# Fitting a minibinder to a DUF7674 protein

How do you cover a surface that mixes aromatic rings with acidic side chains? Rings favor close, greasy company, while carboxylates are costly to take out of water unless they find a polar partner. That was the problem posed by this largely helical site on a DUF7674 family protein from Flavobacteriaceae.

Here is the target sequence, possibly a single domain: MEYIGNGTYIPSLAAITEMTKQTAFDFYTSLEKQFPKIKKLQILKGIDLEEDGFENSGIMTKLAEELTQFVLDGELQEAIQFMNNVEEAFNSSEDTVTNYLYTDFLVTIMEQKKKPREYLKSIMGIKTKEHYKNLFSFYREIDV

And here is the 64-residue starting binder: MSREETLKYIDIFVNNIPIRIEYLIRRLEEAPEDEREDIIEKIEDAIEIYARFVKKALRELAKR

A model of the two together, with the target as the first chain:
């Protein structure tokens, strides 16, 4: 509980934040709001994320592919901004989001051609890079 | 990486890898001919990484 100086007490920001972790829908919606190219993919069309975890696998794969395309198209500031959203998701999202970021998003980045892959690695935030490094130790190390 | 972290990653992948493989198979069925070999490689990689996680889990469980 925090006192806000006008005679009102509210739950602390930490308690509120802990209760309202970022959902997969929140994460994807935030990306669509920030990136017109992501919105054009229509990743949420006809999908019920509450009932079907399967769709998260496809969505995360598509997001990693489009992020790679940002790099290939020379949209490097957009790629950095996108990767910042991923870093924030690792810090504050539900396990569903972070689990599919491991199994589909990061794995898809590992599968990209060396040049865009190395650039994407270079713009990862601290937590994202730590997860990528740990995952890489288990993943097949054959370059394309 | 600690034993606990390793087992946590293995659990995540054991639950999700079959889902990823199913997605990739559906994508393969709909893919243009010039994309199919790349998708097959992704499926093969998913199978291989699954095997590596399971093998590593077995070795971790065998430690005392």
């Amino acid at each position: 509980m925090e006192y806000i100086g006008n005679g009102t007490y509210i739950p602390s920001l930490a308690a509120i934040t802990e209760m309202t972790k970022q959902t997969a829908f929140d994460f994807y919606t935030s990306l669509e709001k920030q990136f017109p190219k992501i919105k054009k993919l229509q990743i949420l069309k006809g999908i019920d994320l509450e009932e079907d975890g399967f769709e998260n696998s496809g969505i995360m794969t598509k997001l990693a592919e489009e992020l790679t395309q940002f790099v290939l198209d020379g949209e490097l500031q957009e790629a950095i901004q996108f990767m910042n959203n991923v870093e924030e998701a690792f810090n504050s999202s539900e396990d569903t989001v972070t689990n599919y970021l491991y199994t589909d998003f990061l794995v898809t980045i590992m599968e990209q051609k060396k040049k865009p892959r190395e650039y994407l690695k270079s713009i990862m935030g601290i937590k994202t890079k730590e997860h990528y490094k740990n995952l890489f130790s288990f993943y097949r190390e054959i370059d394309v | 990486m600690s034993r606990e972290e390793t087992l946590k990653y293995i659990d995540i992948f054991v639950n999700n890898i079959p889902i990823r493989i199913e997605y990739l198979i559906r994508r393969l069925e709909e893919a243009p001919e010039d994309e199919r070999e790349d998708i097959i490689e992704k499926i093969e990689d998913a199978i291989e990484i699954y095997a590596r996680f399971v093998k590593k889990a077995l070795r971790e469980l065998a430690k005392r």

Nothing was measured at the bench; every structure and every effect on binding was a model's prediction. A script chose the swaps, all in the binder, and each design was built on and compared with the best so far, which we will call the working design.

## M1T, Y9H and R20I

For the M1T, Y9H, R20I variant, binding probably deteriorated sharply. In the binder's first helix, R20 had formed salt bridges to target D104 and E111, while Y9 hydrogen-bonded to target H131. The loop residue M1 had rested on target N134 and F138. The variant could not be placed reliably, so we cannot apportion blame, although isoleucine cannot pair with acids. The starting binder stayed.

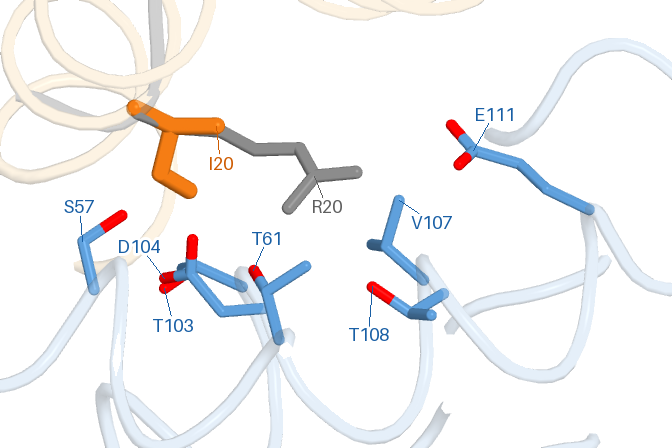
R20I, laid onto the earlier pose near target D104 and E111, with the old side chain gray, the new one orange and target residues blue. Dashes in these pictures mark polar contacts in a single prediction; the text goes by what most predictions agree on, which may be fewer bonds.

## I12M and F13Y

The binder was next changed by I12M and F13Y, and what followed was weaker predicted binding. Both first-helix side chains reached further: methionine added target Y102 and T103 to isoleucine's contact with N99, and tyrosine added target V107. Elsewhere, binder K42 left target E111. Perhaps the larger pair crowded the site; it was dropped.

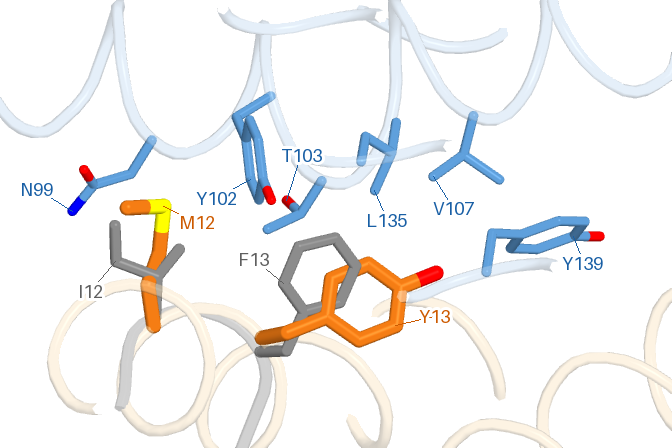
F13Y and I12M beside target N99, Y102, T103 and V107.

## I19M, E22W and R26M

The I19M, E22W, R26M variant was compared with the working design, and its modelled binding was judged worse. All three original residues had leaned from the first helix onto target F54. W22 and M26 still did, but M19 shifted to target G53. Making this patch greasier brought no evident reward, and the swaps were discarded.

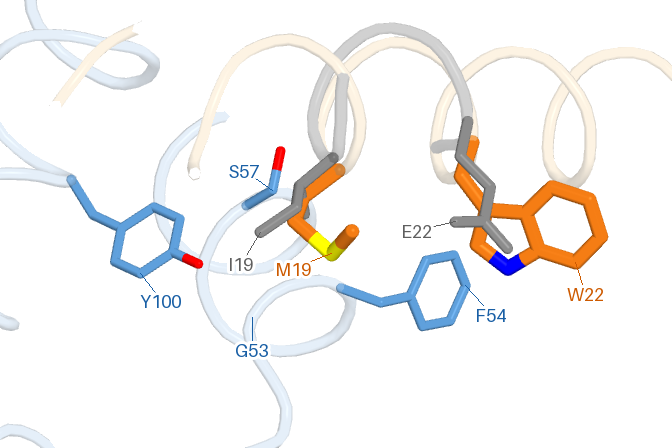
I19M and E22W near target G53 and F54.

## I12Y

Under I12Y, predicted binding was worse. Tyrosine kept the packing against target N99, added a hydrogen bond to it and reached target Y102. Notice that extra contacts did not mean a better design. The ring may have been too bulky here, and isoleucine stayed.

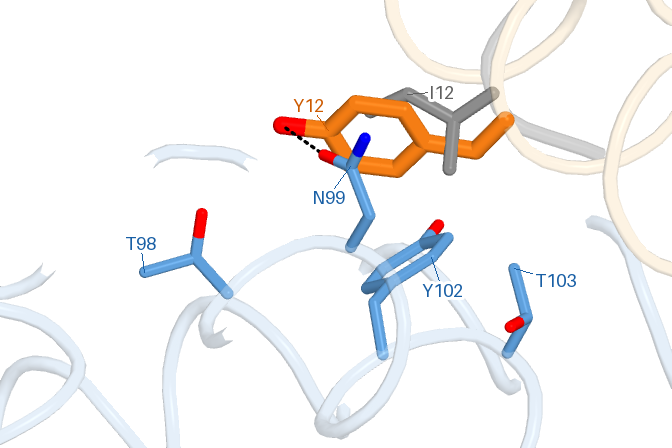
I12Y beside target N99 and Y102.

## T6V and R20M

With T6V and R20M, binding probably fell steeply. Binder T6 had touched target F138, and the variant had no dependable pose to inspect. Valine is close to threonine in size, whereas methionine gives up arginine's charge beside target D104 and E111. That made position 20 the likelier culprit, though unproven. Neither swap was kept.

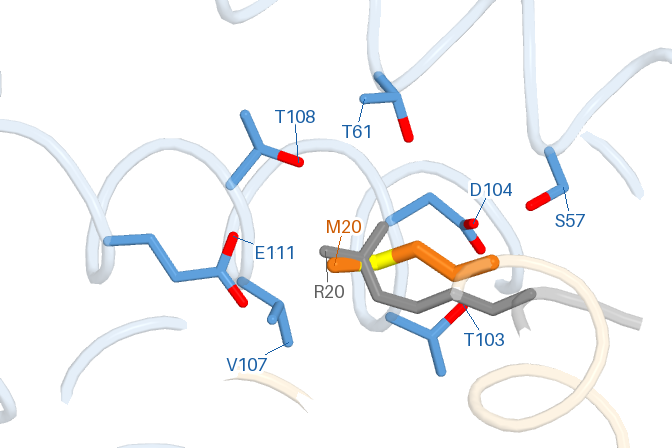
R20M near target T61, D104 and E111.

## N16S

A single swap, N16S, was followed by a large impairment in predicted binding. From the middle of the first helix, asparagine had packed against target Y100 and T103 and hydrogen-bonded to the latter. With serine, no convincing complex emerged. The shorter side chain presumably could not span the same gap, so N16 remained.

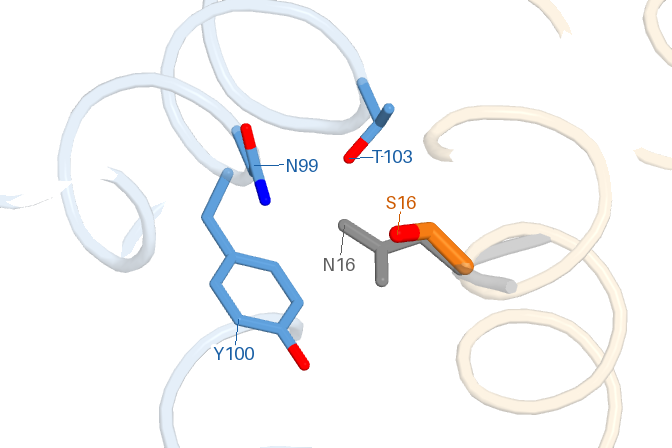
N16S near target Y100 and T103.

## K8M

Set against the working design, K8M was judged far better in computed binding. Lysine, early in the first helix, had made no steady contact, and methionine only grazed target Y102 and H131. Binder Y9 gained target L135 and R52 gained target E141, while N16 lost its hydrogen bond. An uncharged neighbor may have suited those rings, but the contacts hardly explain so large a gain. This became the working design.

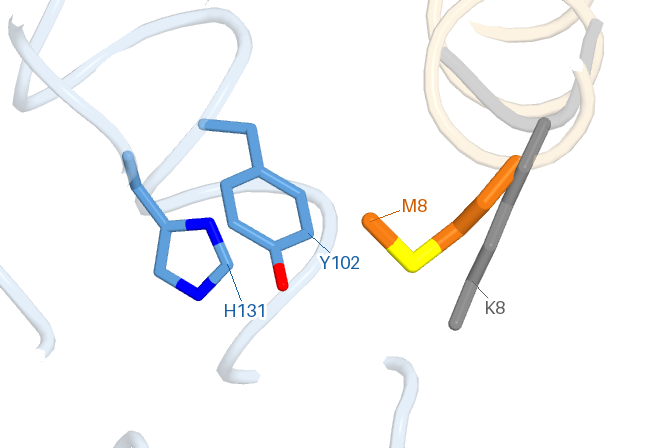
K8M beside target Y102 and H131.

## I12V

Under I12V, modelled binding was better. Isoleucine by now touched target N99 and Y102, and valine kept both with one carbon fewer. Binder N16 also recovered its hydrogen bond to target T103. Together with the tyrosine result, this suggested that a compact residue let the helix sit more comfortably. Valine was carried forward.

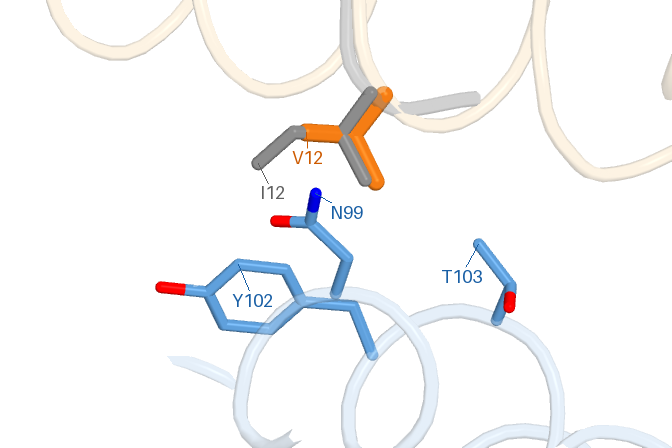
I12V against target N99, Y102 and T103.

## V12I and R26D

For the V12I, R26D variant, binding probably deteriorated. Both positions kept their partners, target N99 and Y102 for residue 12 and F54 for residue 26, but binder I19 slid from target F54 to G53. Undoing the valine swap could account for the loss, leaving aspartate's role unclear. Both swaps were set aside.

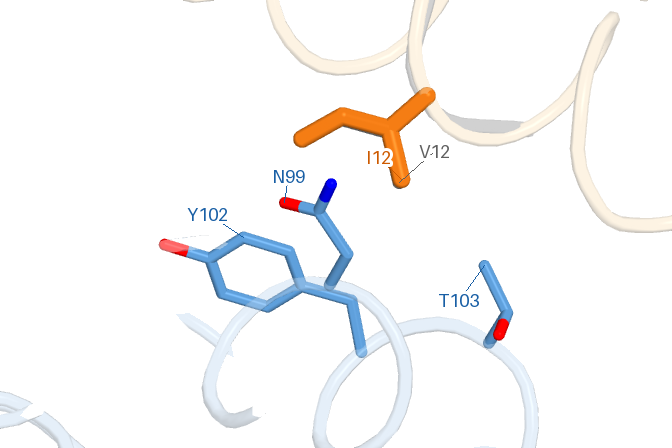
V12I against target N99, Y102 and T103.

## K42R and I49L

In the second helix came K42R and I49L, and with them an enhancement of predicted binding. Lysine had merely packed on target E111; arginine, with its broad charged tip, formed salt bridges to both E65 and E111. Leucine extended isoleucine's contact with target Y139 to V107 and F138. Binder D45 also no longer sat close to the like-charged target E111. Either swap could have helped, and both were adopted.

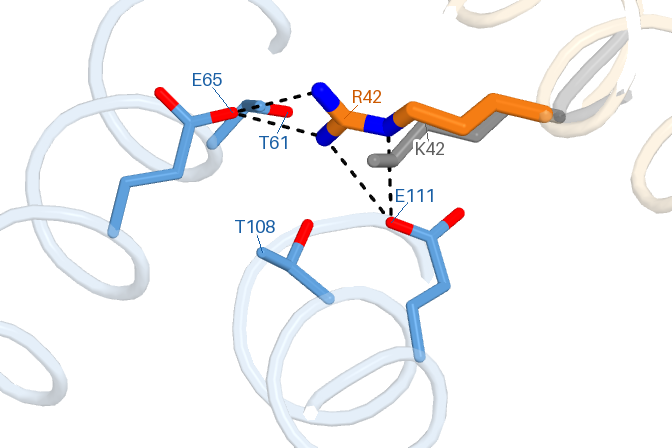
K42R near target E65 and E111.

## R20L and R26F

The R20L, R26F variant was judged worse than the working design in predicted binding. Leucine still touched target D104 but lost arginine's salt bridges and its hydrogen bonds to target T61 and T108. Binder R42 lost its bridge to target E111 too, while F26 simply stayed on target F54. The damaged polar network seemed the likely cause, and both arginines were retained.

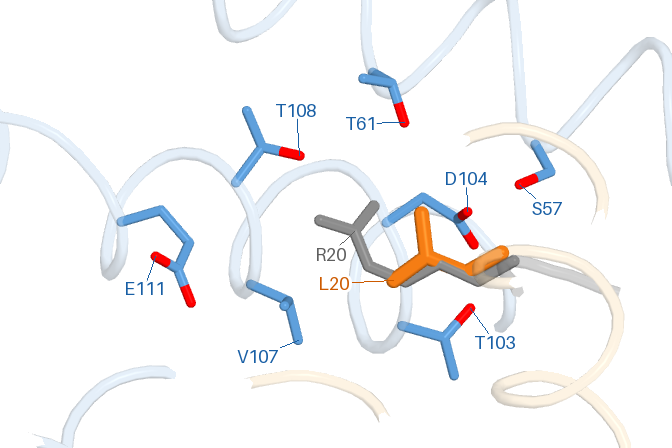
R20L among target T61, D104, T108 and E111.

## R26D and D45I

Under R26D and D45I, computed binding was essentially unaffected. Residue 26 stayed on target F54, and in the second helix isoleucine packed on target Y139, which aspartate had only brushed. Binder L49 traded target V107 for I142, and R52 lost its hydrogen bond to the target's Y139 backbone. Gains and losses may have cancelled, and the working design stood.

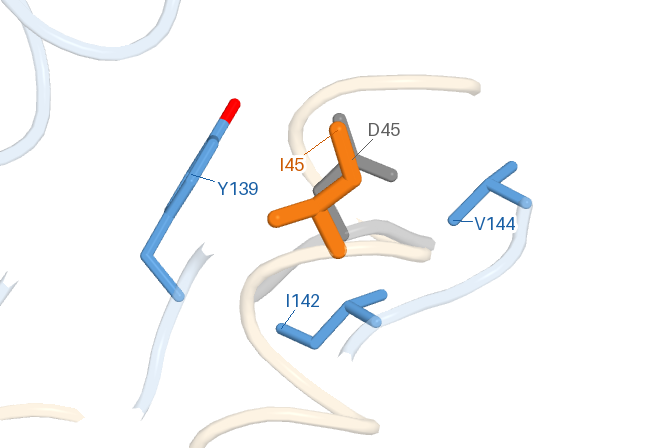
D45I near target Y139, I142 and V144.

## D45I, R52L and K56L

With D45I, R52L and K56L, binding probably improved. This time I45 reached target Y139, I142 and V144, and binder L49 added I142. L52 gave up arginine's backbone hydrogen bonds and its salt bridge to target E141, settling on F138, where L56 took over lysine's contact. A continuous nonpolar face on the second helix plausibly suited this greasy end of the target. No swap was tested alone, and all three went forward.

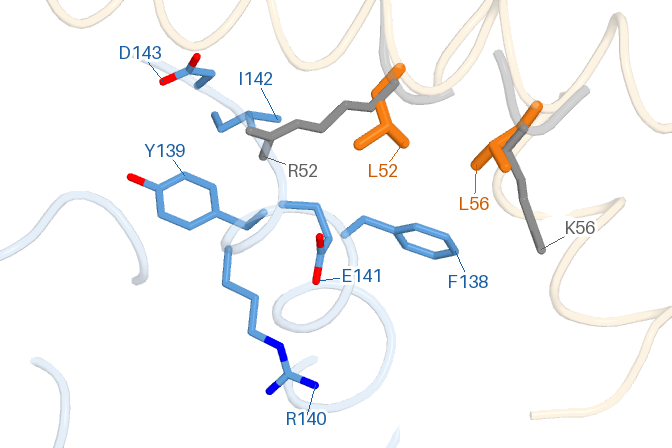
R52L and K56L near target F138, E141 and I142.

## Y9F, V12F and F53Y

The swaps Y9F, V12F and F53Y brought a severe impairment of modelled binding. Binder Y9 had packed on target Y102, N134 and L135 and hydrogen-bonded to H131 and N134; without the hydroxyl, F9 kept only Y102. Binder residues 8, 12 and 13 all lost target Y102, and Y53 moved from target F138 to L135, hydrogen-bonding to its backbone. The lost hydroxyl and the bulk at 12 were both plausible causes. Nothing was kept.

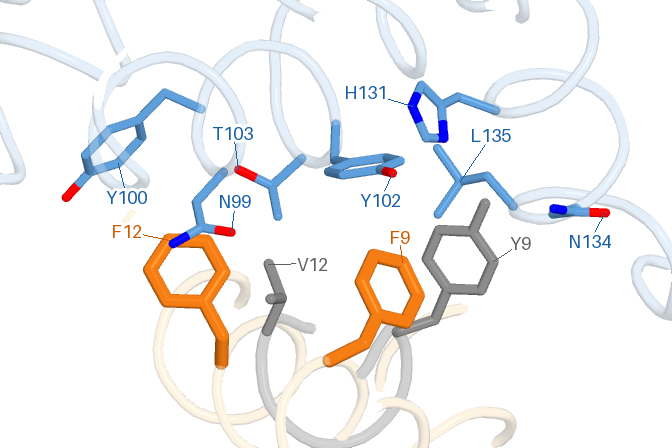
Y9F and V12F near target N99, Y102, H131 and N134.

## Y9L and N16D

Beside the working design, the Y9L, N16D variant was judged far worse in predicted binding. Leucine held only target Y102, with none of tyrosine's hydrogen bonds. Aspartate still packed on target Y100 and T103 but lost the hydrogen bond to T103, and it brought negative charge to an already acidic site. Either could have hurt, and both were rejected.

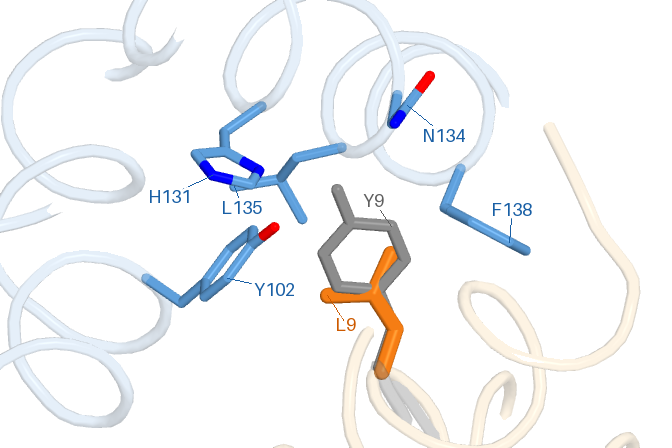
Y9L near target Y102, H131 and N134.

## Y9Q and I19T

Under Y9Q and I19T, expected binding was far worse. Glutamine hydrogen-bonded to target Y102 and N134 but lost H131 and L135, while threonine stayed on target F54. Binder M8 and V12 lost target Y102, and M1 lost target F138. Polarity alone apparently could not replace tyrosine's ring, though I19T may have contributed. The working design stayed.

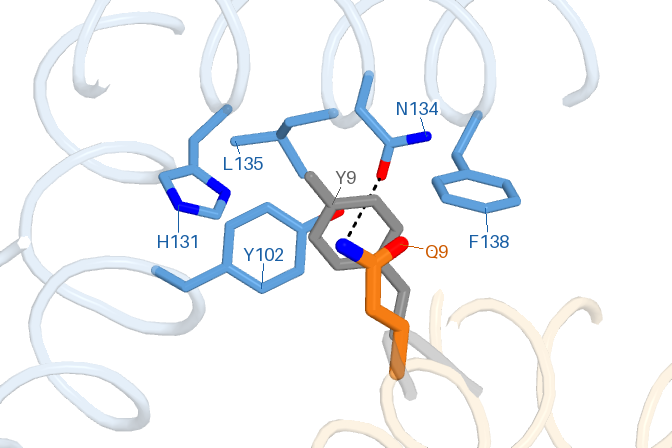
Y9Q near target Y102, H131 and N134.

## What this target wants

The best design carried K8M, I12V, K42R, D45I, I49L, R52L and K56L. It had a confidently modelled interface and was predicted to bind far better than the start.

Its sequence was: MSREETLMYIDVFVNNIPIRIEYLIRRLEEAPEDEREDIIERIEIAIELYALFVKLALRELAKR

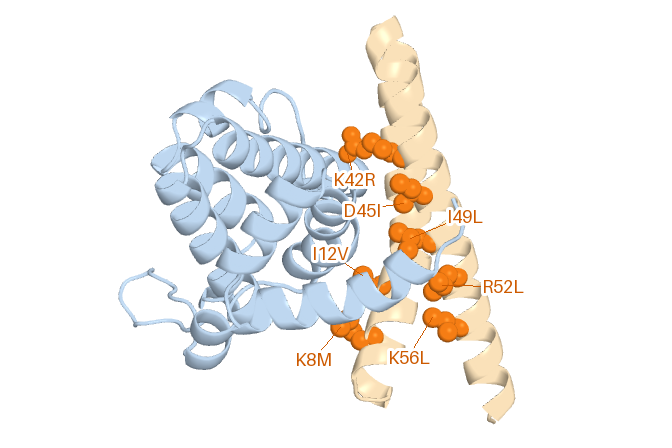
The final complex, with the target pale blue, the binder pale orange and the side chains changed from the start as orange spheres.

So what did the predictions favor? On the binder's first helix, they favored methionine over lysine at 8, a compact valine at 12, and asparagine at 16 against target T103. They also favored tyrosine at 9, offering both ring and hydroxyl to the target's Y102, H131, N134 and L135 patch, although it was never replaced alone. Binder F13 packed on target Y102 and L135, and I19 on target F54, where the attempted swaps showed no benefit.

Facing the target's acids, the preferred designs had arginine at 20 and 42, reaching D104, E111 and E65. Facing target F138, Y139, I142 and V144, they had aliphatic side chains at 45, 49, 52 and 56, with evidence coming only from grouped swaps.

The predictions argued against bulk at 12, a shorter side chain at 16, nonpolar residues at 20 and giving up tyrosine at 9. Above all, they favored matching each patch's chemistry and size over simply collecting contacts.